# Nanobody mutations against ribosomal-protein-serine acetyltransferase

The starting design is a 122-residue nanobody (VHH) set against a ribosomal-protein-serine acetyltransferase from Gammaproteobacteria, of which the target sequence may be a single domain. All structures here, and all judgements of whether a mutation helps, harms or preserves binding, come from computation rather than measurement.

Target sequence: MTETIKVSESLELHAVAESHVTPLYQLICKNKTWLQQSLNWPQFVQSEEDTRKTVQGNVMLHQRGYAKMFMIFKEDELIGVISFNRIEPLNKTAEIGYWLDESHPGAGDHFSGAAGIDSSLRSVW

Starting nanobody sequence: QVQLAESGGGLVQAGGSLRLSCAASGRIPSNALMGWFRQAPGKERDFVAGIKFADGKTYYADSVKGRFTITRDNYKNTLYLQMDSLKPEDTAVYYCKGDSRANSYVNSDVVWGQGTLVTVSS

Predicted complex (target, then binder):
């Protein structure tokens, strides 16, 4: 069963899993042009296998609590990614980043200052 | 923090070859994404070639496939770009780039070199 965090009526976070490889690769490809403007990693996503290796690595990191990657779903549609990195459980700190599909910018209101604003995300620690 | 220094740029006639080097000072993480970008006058920086350190897989822009080869030498802590069959449109400042925080698919922690100019005359 996939770990799930309910953010709102229509938005859920699903812990990264192998089943996400194909839809995540497709979402990255759809958004690649603008993602490349400020990020380095999109250049290195040129096949589904590239995404599979990243997903598999993040499944392991998620299980160990060092980093947690979540898929952002609006109902049944994968619309983005949010990750918590450099998690320090004793200090309860982490680095947070996210991006959303270009056609869903309104969902971003839930993730502005996510560690400090939305208490539903506290289970990450 | 790692620092990057490019060398090997210069003037070459079309059809010629050059090899660029990017020497890194400091530790490069085993999961780093390293690569070469270029910026022609009046243009944005464009991706040229990259290598994923975790598995050694290489990546190329379509405009350079078959002509350019990226390699690394872990012992010398150096990244190379072999450029063959050069064309005038390859004229640009070439930058080495590293990213040590690529595993999250959300962030980047980018370091750039100072750049080395390549001019290809017709």
């Amino acid at each position: 069963m996939t770990e799930t965090i309910k953010v709102s009526e229509s938005l859920e976070l699903h812990a990264v899993a192998e089943s996400h490889v194909t839809p995540l690769y497709q979402l990255i490809c759809k958004n690649k042009t603008w993602l490349q403007q400020s990020l380095n990693w999109p250049q290195f996503v040129q096949s589904e296998e590239d995404t599979r290796k990243t997903v598999q690595g993040n499944v392991m990191l998620h299980q160990r609590g060092y980093a947690k990657m979540f898929m952002i779903f609006k109902e049944d549609e994968l619309i983005g990614v949010i990750s918590f990195n450099r998690i320090e459980p004793l200090n309860k700190t982490a680095e947070i980043g996210y991006w959303l599909d270009e056609s869903h910018p309104g969902a971003g209101d839930h993730f502005s200052g996510a560690a400090g604003i939305d208490s539903s995300l506290r289970s990450v620690w | 923090q790692v620092q990057l220094a490019e060398s090997g740029g210069g003037l070459v006639q079309a059809g010629g070859s050059l090899r660029l080097s990017c020497a890194a000072s400091g530790r490069i993480p085993s999961n780093a994404l390293m690569g070469w970008f270029r910026q022609a006058p009046g243009k944005e920086r464009d991706f040229v070639a990259g290598i994923k350190f975790a598995d050694g897989k290489t990546y190329y822009a379509d405009s350079v496939k078959g002509r350019f080869t990226i390699t690394r030498d872990n012992y010398k802590n150096t990244l190379y770009l072999q450029m063959d069959s050069l064309k005038p449109e390859d004229t640009a400042v070439y930058y080495c780039k590293g990213d040590s925080r690529a595993n999250s698919y959300v962030n980047s922690d980018v370091v750039w070199g100072q750049g080395t100019l390549v001019t290809v005359s017709s």

Residues are numbered sequentially along each chain, not by an antibody scheme. The nanobody's CDR3 lies across the target's strands and neighbouring helices, and reaches target N40. CDR1 meets target W41 and F44, CDR2 faces the helix bearing D50 and K53, and framework residue F47 rests against target Q43. Each candidate is made from, and compared with, the best design so far, called the incumbent.

## Candidate 1: V106T

The mutation V106T replaces a CDR3 valine that lies against the target's strand residues V81, I82, S83, G97 and Y98. The variant probably binds the target worse than the starting design, which remains the incumbent.

No reliable complex emerges, so there are no new contacts to inspect. Threonine keeps valine's branched shape but trades a methyl for a hydroxyl, which may be costly to bury in this setting.

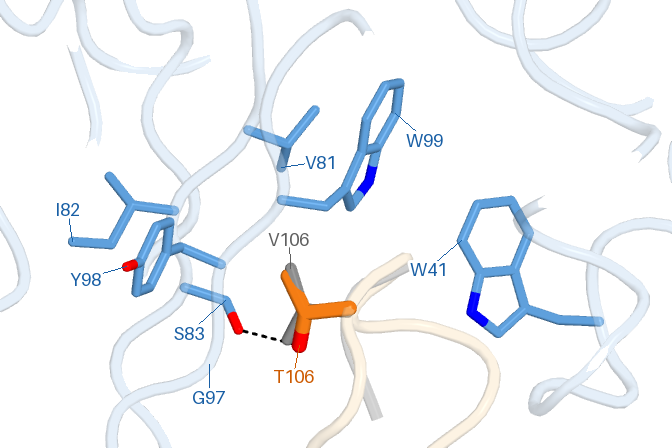
V106T beside target V81, I82, S83, G97 and Y98, with the old side chain in gray, the new one in orange and target residues in blue. Dashes in these pictures mark polar contacts in a single prediction; the text counts only contacts that most of the models share.

## Candidate 2: S100T

S100T adds a methyl group to a CDR3 serine that has no consistent contact with the target. Against the incumbent, the variant ties on predicted affinity and is not kept.

The threonine also finds no steady partner, so the extra methyl presumably has nothing to gain or disturb.

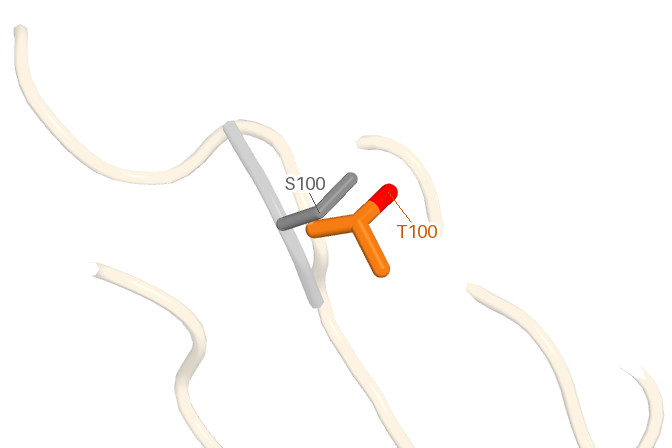
S100T, with no target residue near enough to be drawn.

## Candidate 3: L33W

L33W enlarges the CDR1 leucine that nestles against the target's aromatic helix residues W41 and F44. The variant shows poorer predicted binding, and leucine stays.

The model cannot place this nanobody with confidence. Tryptophan is hydrophobic too, but its rigid double ring may be the wrong shape for the space that leucine fills.

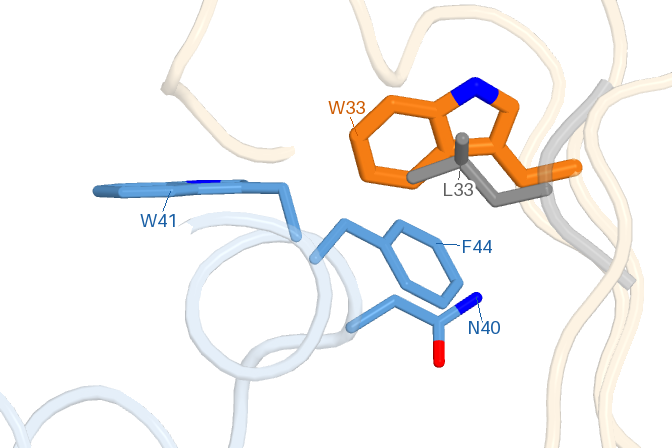
L33W with target N40, W41 and F44.

## Candidate 4: D55G and Y105L

D55G removes a CDR2 salt bridge to target K53. Y105L replaces a CDR3 tyrosine surrounded by target L24, I28, W41, V45, T51, T54 and M69, with a hydrogen bond to T51 and a backbone hydrogen bond to W99. The computed verdict on the pair is a large loss, and both mutations are dropped.

No dependable binding mode is found. Leucine would probably underfill the tyrosine's pocket, and it has no hydroxyl to offer T51. The acidic side chain at 55 disappears at the same time, however, so the blame cannot be divided.

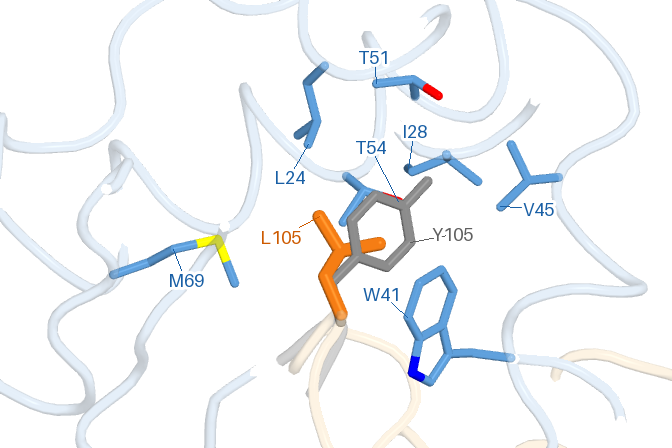
Y105L among target L24, I28, W41, V45, T51, T54 and M69.

## Candidate 5: A102G and N103Y

These mutations are neighbours in CDR3, where A102 only grazes target W41 and N103 makes a backbone hydrogen bond to target N58. Together they appear highly beneficial to predicted binding, and the variant becomes the incumbent.

G102 still only brushes W41. Y103 keeps the backbone bond and adds contact with target L61, on the same helix as N58. An aromatic ring covering a leucine is a plausible source of the gain, and glycine may let the loop bend more easily, but this candidate alone cannot separate the two.

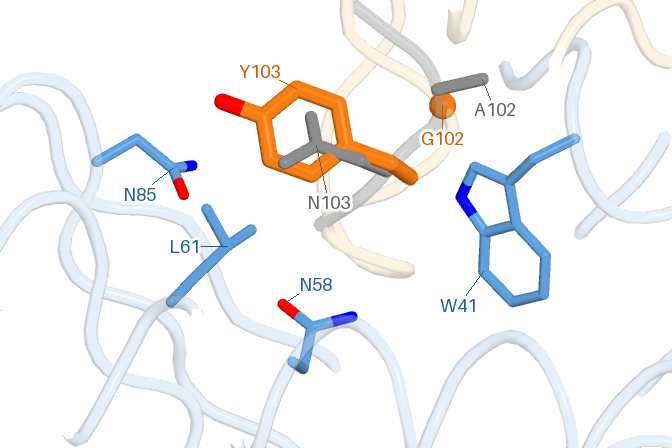
A102G and N103Y with target W41, N58, L61 and N85.

## Candidate 6: L33V and S104V

L33V shortens the CDR1 side chain that meets target W41 and F44. S104V changes a CDR3 serine that, in the starting design, forms a backbone hydrogen bond to target S83. Of the incumbent and this variant, the better predicted binder is the incumbent, by a wide margin.

The variant has no trustworthy pose. Valine branches right next to the backbone, which could spoil the fit against the aromatic pair at 33 or constrain the loop at 104. Either mutation, or both, may be responsible.

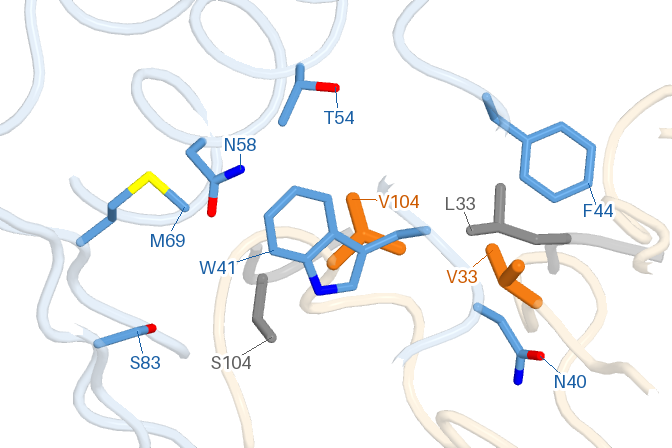
L33V and S104V with target W41, F44, N58, M69 and S83.

## Candidate 7: K52Y

K52Y replaces a CDR2 lysine that is only in light contact with target F44, D50 and T54. The variant is predicted to bind the target much worse, and it is discarded.

No convincing complex is obtained, and the lysine's faint contacts do not explain so large a drop. A stiff ring may crowd a space that a flexible chain tolerates, or the positive charge near D50 may matter.

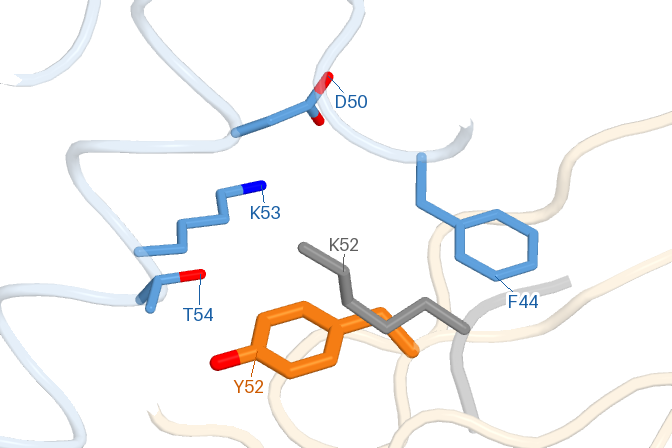
K52Y with target F44, D50, K53 and T54.

## Candidate 8: D99Y and S108W

Both mutations put aromatic rings into CDR3 near target N40. Nanobody D99 lies against N40 and hydrogen bonds to it, while S108 hydrogen bonds to its backbone. Against the incumbent, the variant loses heavily on predicted affinity and is set aside.

Its placement on the target is uncertain. Replacing small polar groups with bulky rings could both break those bonds and overfill the area, though neither mutation is tested alone.

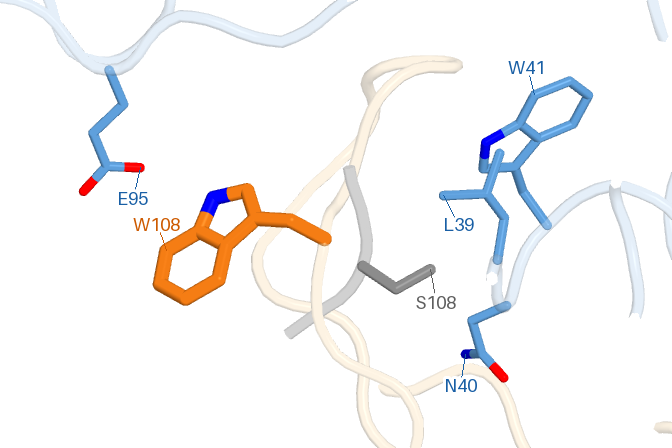
S108W with target L39, N40, W41 and E95.

## Candidate 9: L33I

L33I swaps the leucine against target W41 and F44 for its isomer. The variant shows much poorer predicted binding, so the incumbent stands.

Again no pose can be trusted. Isoleucine matches leucine in size and hydrophobicity and differs in where it branches. Taken with the tryptophan and valine variants, this suggests that position 33 depends on leucine's particular shape, whether for meeting the target or for supporting the nanobody's own loops.

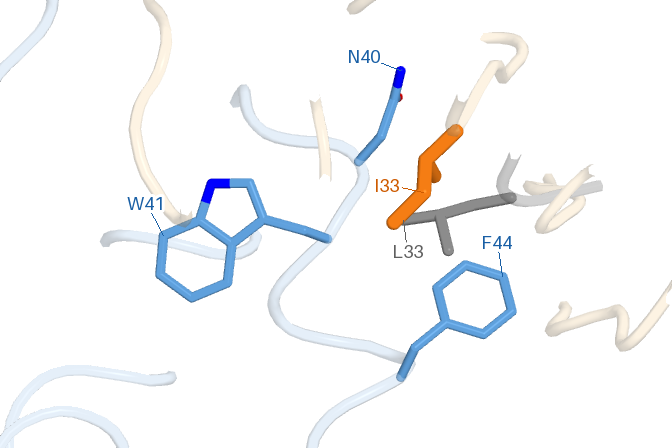
L33I with target N40, W41 and F44.

## Candidate 10: V106T

V106T is now made in an incumbent carrying G102 and Y103, where the valine still sits against target V81, I82, S83, G97 and Y98. The computed verdict is a gain, and the variant takes over as incumbent.

Threonine touches the same residues, so the contacts explain neither the improvement nor the reversal from candidate 1. Perhaps the altered CDR3 holds the hydroxyl in a more suitable position on this partly polar surface. A mutation's predicted effect can depend on the design that receives it.

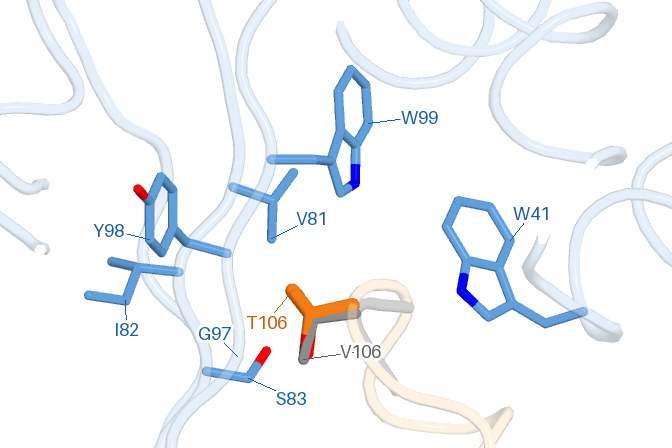
V106T with target V81, I82, S83, G97, Y98 and W99.

## Candidate 11: K97S

K97S shortens a lysine at the base of CDR3 that leans on target N40 and hydrogen bonds to it. The mutation appears beneficial to predicted binding and is carried forward.

S97 hardly reaches N40, and nanobody D99 loses both its contact and its hydrogen bond with that residue. In exchange, nanobody F37, V110 and W112 close around N40. Removing the long, charged chain probably lets N40 settle against this patch, with the snugger fit outweighing the lost bonds.

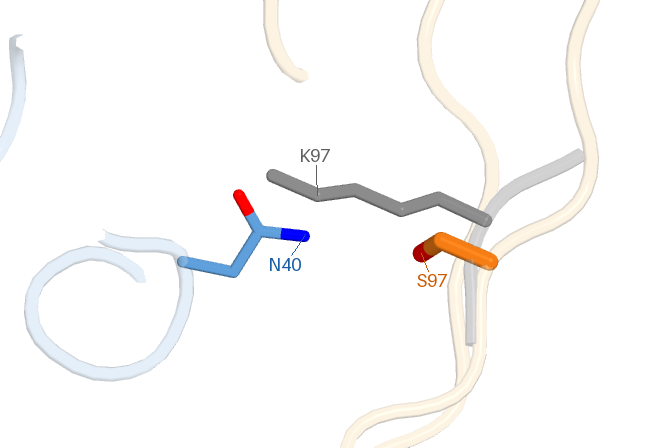
K97S with target N40.

## Candidate 12: Y59N

Y59N replaces a CDR2 tyrosine that lies along target F44, Q46 and D50 and hydrogen bonds to D50. Between the incumbent and this variant, the prediction strongly favors the incumbent, which is retained.

N59 instead bonds to the backbone of target Q43. New contacts form elsewhere, including nanobody L33 and G35 with target N40, but the salt bridges from nanobody K57 to target D50 and from R101 to target E95 are lost. The tyrosine's ring and reach seem to steady the interface well beyond its own neighbours.

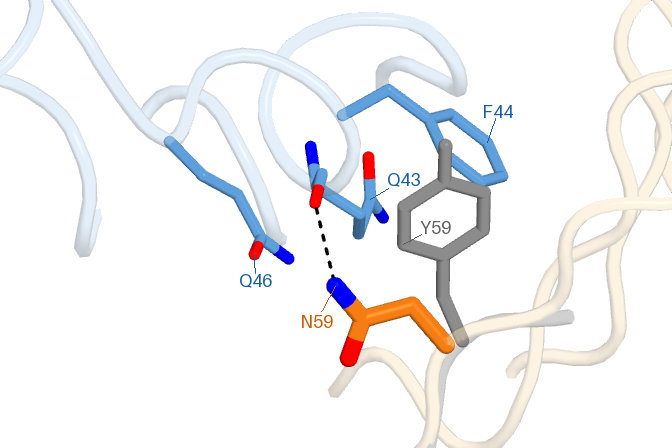
Y59N with target Q43, F44 and Q46, the old binder laid onto the new pose.

## Candidate 13: S104L

S104L enlarges a CDR3 serine that, in this incumbent, only skims target M69, V81, S83 and N85. The variant probably binds the target about equally well, and serine is kept.

L104 makes firmer contact with S83 and N85. Meanwhile, nanobody R101 loses its contact with N85 and its salt bridge to E95, and T106 loses touch with target W99. The gains and losses may simply cancel.

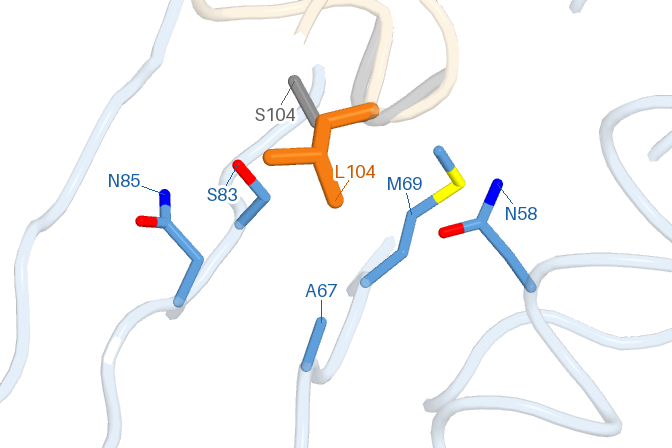
S104L with target N58, A67, M69, S83 and N85.

## Candidate 14: Y103N

Y103N restores the original asparagine while leaving G102 in place. The outgoing tyrosine covers target L61 and makes a backbone hydrogen bond to target N58. Against the incumbent, the variant loses a great deal of predicted affinity, so tyrosine stays.

The backbone bond survives, but the L61 contact goes, and nanobody K57 and Y59 both let go of target D50. New contacts, including bonds from S97 to target N40 and from T106 to target W41, evidently do not compensate. This reversion isolates Y103 as an important contributor, probably through its ring on L61, while the value of G102 remains unknown.

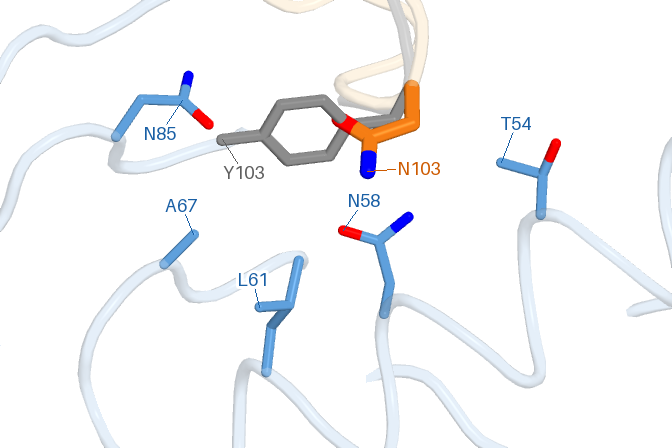
Y103N with target T54, N58, L61, A67 and N85.

## Candidate 15: Y105I

Y105I changes the CDR3 tyrosine enclosed by target L24, I28, W41, V45, T51, T54 and M69. In this incumbent it hydrogen bonds to both T51 and T54, and makes a backbone bond to W99. The variant shows far poorer predicted binding and is not adopted.

Isoleucine keeps W41, T54, M69 and the backbone bond, and picks up V81, but it no longer reaches L24, I28, V45 or T51 and cannot bond to the threonines. The nanobody shifts, with its K52 taking up target D50 as K57 and Y59 release it. In keeping with the variant containing Y105L, the pocket seems to need a long aromatic side chain with a polar tip.

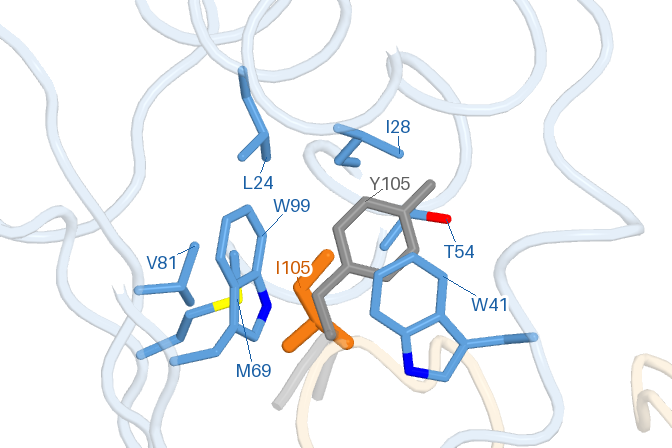
Y105I among target L24, I28, W41, T54, M69, V81 and W99.

## The final design and what the target wants

The best design overall is candidate 11, which carries K97S, A102G, N103Y and V106T. It has a confidently modelled interface and is predicted to bind far better than the starting design.

Final nanobody sequence: QVQLAESGGGLVQAGGSLRLSCAASGRIPSNALMGWFRQAPGKERDFVAGIKFADGKTYYADSVKGRFTITRDNYKNTLYLQMDSLKPEDTAVYYCSGDSRGYSYTNSDVVWGQGTLVTVSS

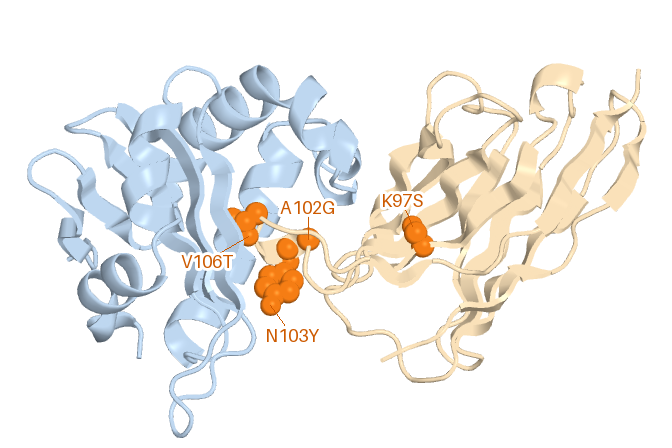
The whole final complex, with the target in pale blue, the nanobody in pale orange and the side chains that differ from the start as orange spheres.

The predictions favor an interface carried by the nanobody's tyrosines. Y105 fills the largely hydrophobic pocket and bonds to target T51 and T54, Y103 covers target L61, and Y59 spans target F44, Q46 and D50. They also favor leucine specifically at 33, against target W41 and F44.

Near target N40, the modelled preference is for a small residue at 97, leaving room for nanobody F37, V110 and W112. Threonine is favored at 106 only in the design with G102 and Y103, and in the final model it hydrogen bonds to target S83. Salt bridges complete that model, pairing nanobody K57, R101 and D109 with target D50, E95 and R86 respectively.

S100T and S104L make little predicted difference. The predictions argue against trading the interface tyrosines for smaller residues, reshaping L33, placing tyrosine at 52, or putting bulky rings at 99 and 108 together.